A nanobody against 6-carboxy-5,6,7,8-tetrahydropterin synthase

This site on 6-carboxy-5,6,7,8-tetrahydropterin synthase from Thermoflavifilum mixed exposed carboxylates with nonpolar patches, spread over a helix, a strand and nearby loops. A binder had to cover the nonpolar surface while accommodating the charges around it. All structures were modeled, and every effect on binding is a prediction, not a measurement.

Target sequence: MNRVRVTRVFHFEAAHALYGYDGKCRHIHGHGYELHVTLMGEPLQDPSHPKQGMVMDFGDIKQCIQQHIIEQFDHALLLCKHTPFIELADALQQHTDRIVWLDYTPTCENLVIDFARRIQSVLPAHVQLHHLTLYETPSSYASWYAEDQPA

Starting nanobody: QVQLQESGGGLVQAGGSLRLSCAASERISSLDSMGWFRQAPGREREFLAQIRLSDGRTYYAESVKDRTTISRDNAKNTVYLEMNNLNADDTGIYFCAALKRIPGRPFSLELYWGQGTQVTVSS

Here is the predicted structure of the unmutated complex.
Amino acid sequence: MNRVRVTRVFHFEAAHALYGYDGKCRHIHGHGYELHVTLMGEPLQDPSHPKQGMVMDFGDIKQCIQQHIIEQFDHALLLCKHTPFIELADALQQHTDRIVWLDYTPTCENLVIDFARRIQSVLPAHVQLHHLTLYETPSSYASWYAEDQPA
Amino acid sequence: QVQLQESGGGLVQAGGSLRLSCAASERISSLDSMGWFRQAPGREREFLAQIRLSDGRTYYAESVKDRTTISRDNAKNTVYLEMNNLNADDTGIYFCAALKRIPGRPFSLELYWGQGTQVTVSS
């Protein structure tokens, strides 16, 4: 029995503002995000299975991440709805429908936690999310590891 | 669509308390969140408090958290704001707001406002 990690990389662009932050990130600004998704499992062994030899088909991984993360966050403005920013909703909606109102401050750390929850809710039972790494710049990233989480 | 009616405003003496009510036209359990804002003359609208209606988690502006409570009564479709130890800076129009999820767009919200209720704090 051999367990293998498979990784697929995704990109999206989003803007955000961190309400009340004491630095430049309190202003609206954008990042080109890079998301590394690492799954783990045993490659399917049934020689009659159409996906034999795979942990999860890379095309199925792509569809999952596109549907549950990328399509919703790409080209969006990310704002926490529990802040005065919510007063902007009416004005912004007259000009764009690409506003994501979140329950949390949209830091790289909180985004990667949210992404892990989304992915875990939709993975097949034989596939595990090993970890995520989300780069908000080429040199700045946050990682979520399943083994770091409470049981 | 969602209609909100505030009540409980009026004249209050400094050091006193207020209790505002906001009745919603639909079940509040079907809404994402409800909250309270206020606006003093010549100033921008200020966030005070919000309650997430799925689980009752509350959020408060730092400037008022020590003397403010938001609560709900699902049976009456009503959210309440209590604020103690009032002073002249608390004078303004108090607005109820509701956040409703847009079907098919799980991160987008519709924002609904009440007409507001005047609170005036006298010395």

Numbering is sequential along each chain, not by an antibody scheme. Residues belong to the binder unless marked as the target's. Each mutant was made from, and compared with, the parent, meaning the best design up to that point.

The first mutant combined R105E, F107H and L111Y in CDR3. R105 had formed a salt bridge with target D97, and L111 had rested on target A89. F107 had lain against target Q72, V100, L102 and R118, its backbone hydrogen-bonded to that of target W101. Predicted binding was reduced, and no reliable pose emerged. Placing a carboxylate near an aspartate was one plausible cause, though the substitutions could not be separated.

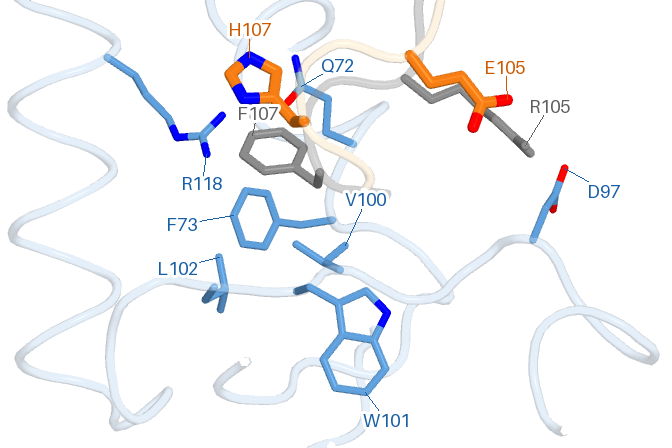
F107H and R105E overlaid on the parent's pose near target Q72, D97, V100 and W101, with old side chains gray, new ones orange and target residues blue. In every panel, a dashed line is a polar contact in that particular model; only those that persist from model to model count as bonds in the text.

L111I changed only the branching of the side chain on target A89. Predicted binding was essentially unchanged, and the parent was kept. Isoleucine reached both target I86 and A89, while elsewhere F47 gained contact with target H82 and Y59 lost its hydrogen bond to it. Either aliphatic shape seemed acceptable on this helix.

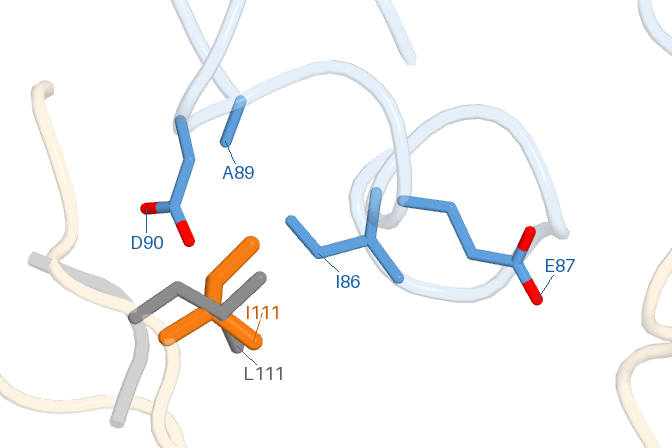
L111I beside target I86, E87, A89 and D90.

D32A removed the CDR1 carboxylate that paired with target K81. The mutant underperformed in silico and could not be placed with confidence. As a lone substitution, it suggested that this salt bridge helped anchor the nanobody.

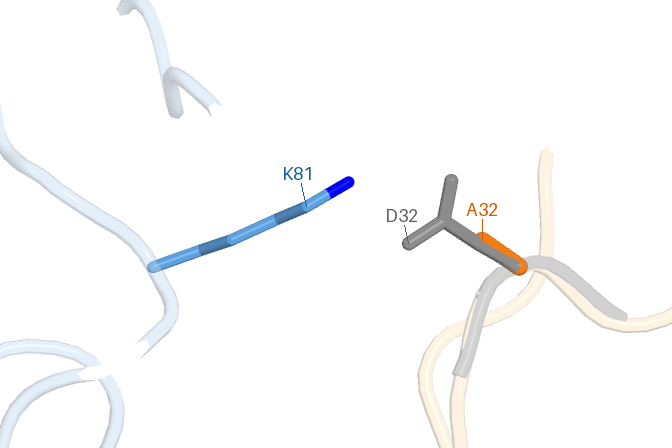
D32A overlaid on the parent's pose near target K81.

D32G, Y59S and L111F were tried together. D32 had paired with target K81, Y59 in CDR2 had touched and hydrogen-bonded to target H82, and L111 had met target A89. The combination was computed to be unfavorable, with an uncertain binding mode. Loss of the D32 charge may have been enough, leaving the other two effects unknown.

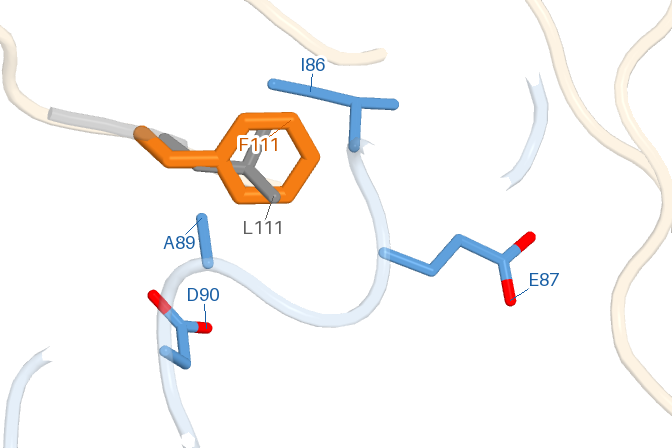
L111F overlaid on the parent's pose near target I86, E87, A89 and D90.

Another mutant carried Y59F, S108H and L111P. Y59 and L111 had contacted target H82 and A89, respectively, while S108 in CDR3 had only grazed target D97, I99 and W101. Predicted binding was improved, and this became the parent. In a shifted pose, F59 lay against target H82 and D103, H108 contacted target Q93 and hydrogen-bonded to target D97, and P111 covered target A89 and D90. Framework contacts also rearranged, with F37 reaching target T83 and E44 hydrogen-bonding to target Y19. Histidine may have filled unused space and proline may have stiffened CDR3, but neither was tested alone.

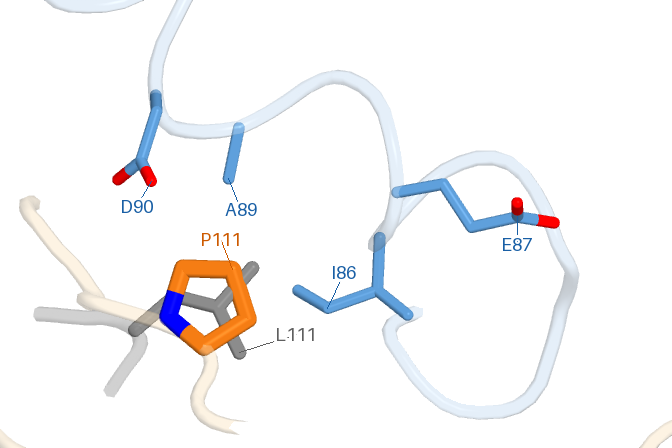
L111P beside target I86, E87, A89 and D90.

F59Y restored the hydroxyl to the ring lying on target H82 and D103. The mutant was about level with the parent by the score and was not adopted. Tyrosine made the same contacts, so the hydroxyl seemed unimportant, and the preceding gain probably came from position 108, position 111 or both.

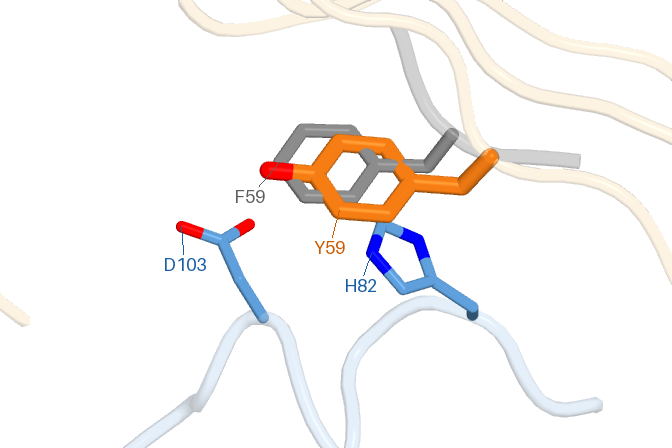
F59Y beside target H82 and D103.

F107P replaced the CDR3 ring that, in this parent, rested on target Q72. Predicted binding was greatly reduced, with no dependable pose. Proline lacks both the aromatic surface and the backbone NH, and it restricts the chain. It probably suited poorly a position whose backbone had paired with the target strand in the starting model.

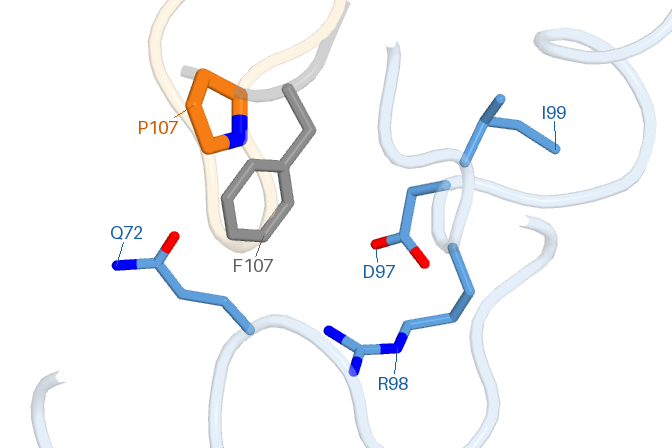
F107P near target Q72, D97, R98 and I99.

L99Y enlarged a CDR3 residue in contact with target K81 and I86. It proved inferior by the score. Tyrosine retained only target I86, and the pose moved, costing E44 its hydrogen bond to target Y19 and returning F37 and F47 to some of their starting contacts. The ring was probably too bulky to sit as leucine had.

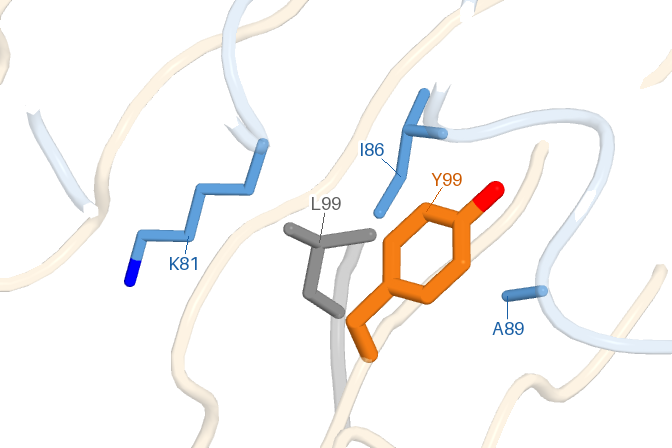
L99Y beside target K81, I86 and A89.

L99T put a smaller, polar residue in place of the same leucine on target K81 and I86. This mutant underperformed in silico. Threonine also touched only target I86, and F37 lost target T83. With both a larger and a smaller residue losing the lysine contact, leucine appeared well sized to span the two.

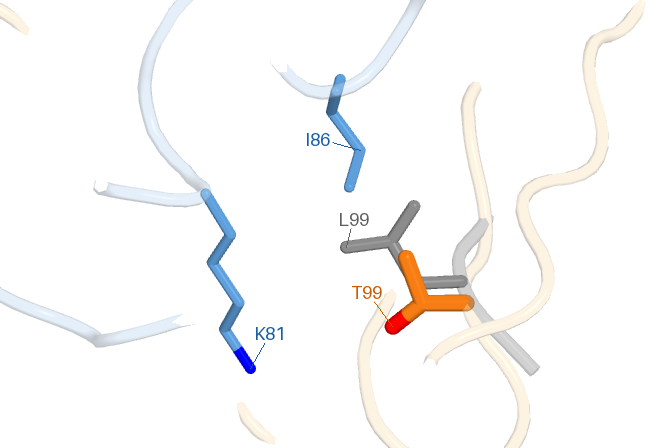
L99T beside target K81 and I86.

F59M exchanged the ring on target H82 and D103 for a flexible thioether. The substitution was computed to be unfavorable. Methionine kept target H82 but lost D103, and gains elsewhere, including a salt bridge from R45 to target E87, did not compensate. A flat ring probably covered this patch better.

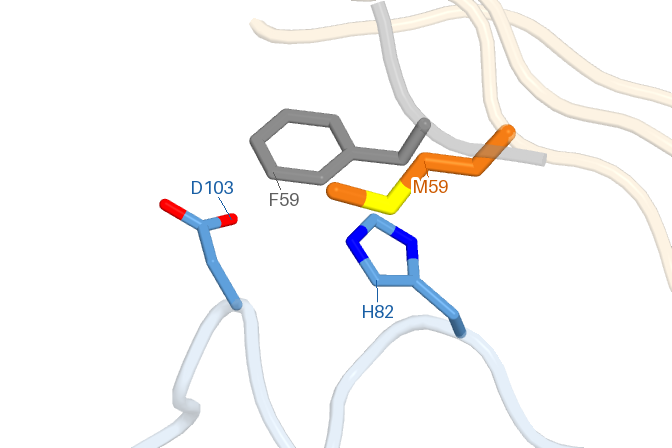
F59M beside target H82 and D103.

E110S shortened and neutralized a CDR3 residue that had only brushed target D90. It outperformed the parent in silico and was carried forward. Serine hydrogen-bonded to target D90, and H108 added contacts with target I99 and the backbone of target D97. R101 also no longer lay close to the like charge of target K81. Trading a repelling carboxylate for a small hydrogen-bond donor was the likely benefit.

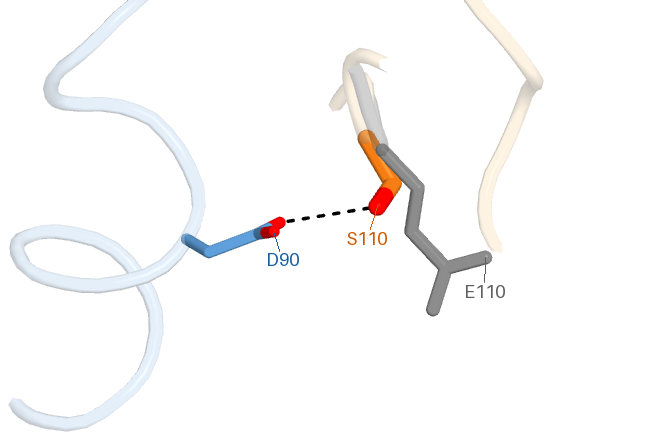
E110S beside target D90.

R105N, H108I and P111S came as a set. R105 had paired with target D97, H108 had contacted target Q93 and hydrogen-bonded to the backbone of target D97 and I99, and P111 had sat on target A89. Predicted binding was reduced. N105 found no stable partner and I108 made only glancing contacts, although S111 hydrogen-bonded to the backbone of target I86. R101 again approached target K81. The lost polar interactions around target D97 offered an explanation, but no single substitution could be blamed.

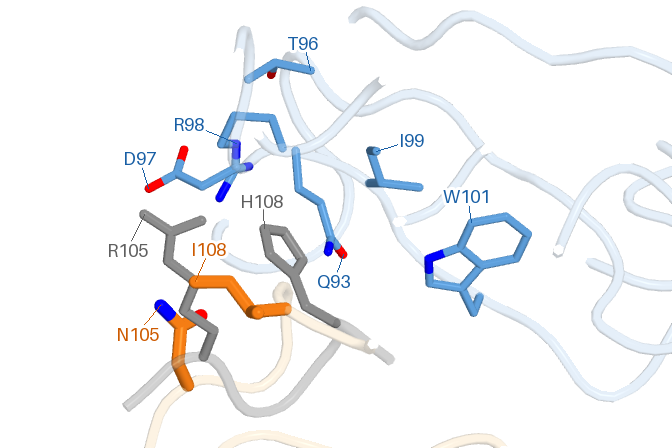
H108I and R105N near target Q93, D97, I99 and W101.

F59Y was then combined with S110T and P111A. F59 had touched target H82 and D103, S110 had hydrogen-bonded to target D90, and P111 had contacted target A89. The mutant was inferior by the score. Y59 kept both contacts, but T110 had no consistent partner, A111 scarcely reached target I86, and R101 sat near target K81. Since F59Y alone had been neutral in an earlier parent, the cost probably lay in the CDR3 pair.

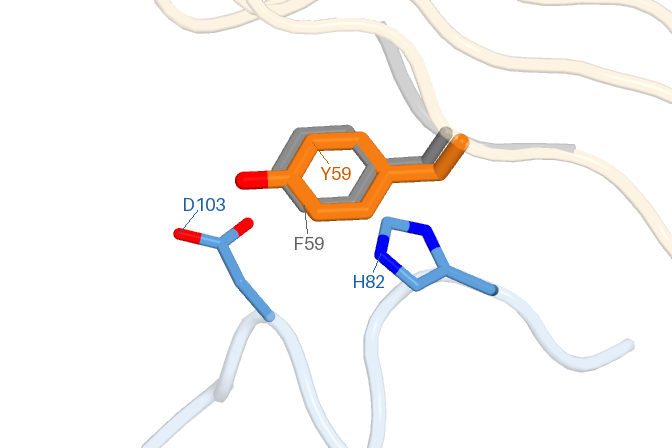
F59Y beside target H82 and D103.

F59L placed a branched aliphatic side chain where the ring had met target H82 and D103. It was computed to be strongly unfavorable. Like methionine, leucine held only target H82, while R45 paired with target E87. This supported a preference for an aromatic ring, though the contacts did not explain why the penalty was larger than for methionine.

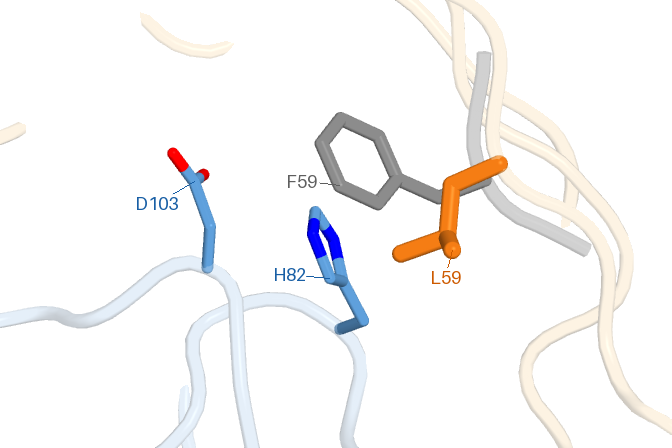
F59L beside target H82 and D103.

Q50N shortened by one methylene a CDR2 amide that touched and hydrogen-bonded to target H82. Predicted binding was improved, making this the parent. Asparagine preserved both interactions, and L109 gained contact with target K81. The shorter side chain may have made the same bond with less flexibility to lose, though the contacts changed too little to establish a cause.

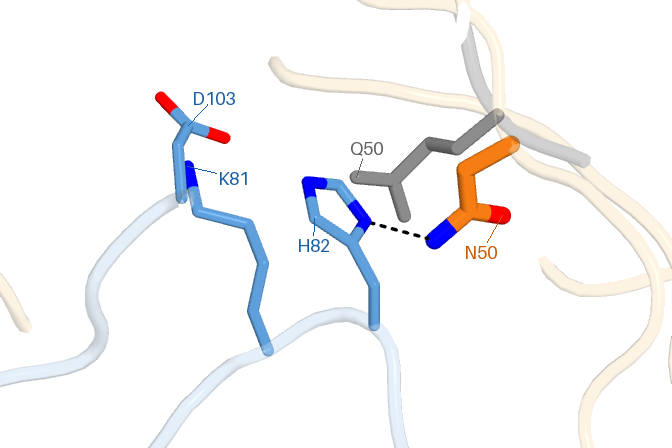
Q50N near target K81, H82 and D103.

N50Y replaced that amide on target H82 with a large ring. The mutant underperformed in silico. Tyrosine touched target K81 and H82 but made no hydrogen bond, and F37 lost target I86. Added bulk apparently could not substitute for a well-placed polar group.

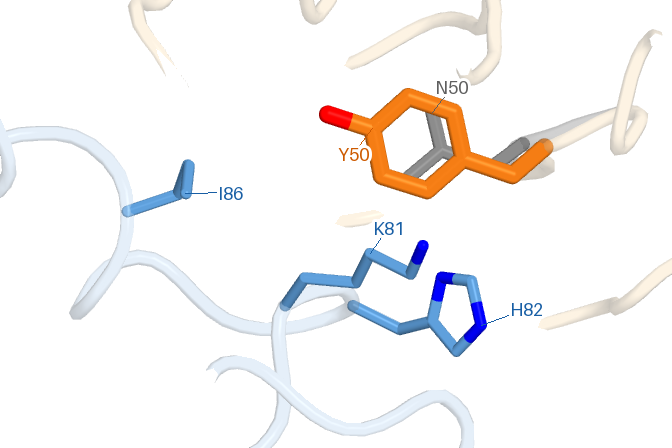
N50Y near target K81, H82 and I86.

The best design overall was the Q50N parent, which also carried Y59F, S108H, E110S and L111P. Its predicted binding was greatly improved over the start, although the modeled interface was only moderately confident.

Final nanobody: QVQLQESGGGLVQAGGSLRLSCAASERISSLDSMGWFRQAPGREREFLANIRLSDGRTFYAESVKDRTTISRDNAKNTVYLEMNNLNADDTGIYFCAALKRIPGRPFHLSPYWGQGTQVTVSS

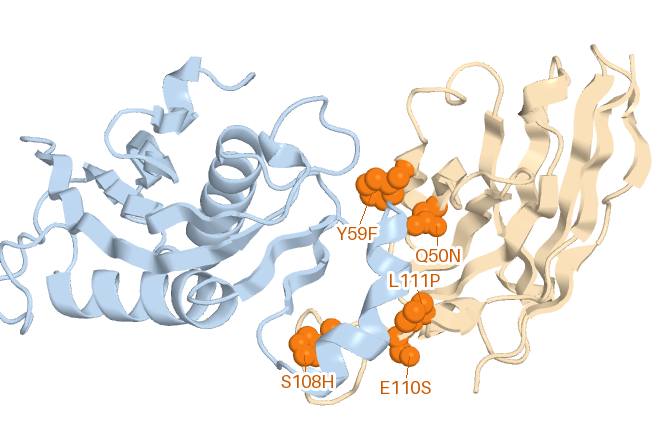
The whole final complex, with the target pale blue, the binder pale orange and side chains differing from the start as orange spheres.

The predictions favored a carboxylate at 32 for target K81, a short amide at 50 and an aromatic ring at 59 around target H82, and leucine at 99 spanning target K81 and I86. Along CDR3 they favored phenylalanine at 107 by the target strand and serine at 110 for target D90. R105 and H108 near target D97, and P111 on target A89, were supported only by mutants with several substitutions. R52 paired with target D103, L109 touched target K81 and W101, and framework F37, R45, F47 and W113 covered the target from H82 to E87, but none of these was varied. The models argued against removing the charge at 32 and against tyrosine at 50, methionine or leucine at 59, tyrosine or threonine at 99, proline at 107 and an acid facing target D90.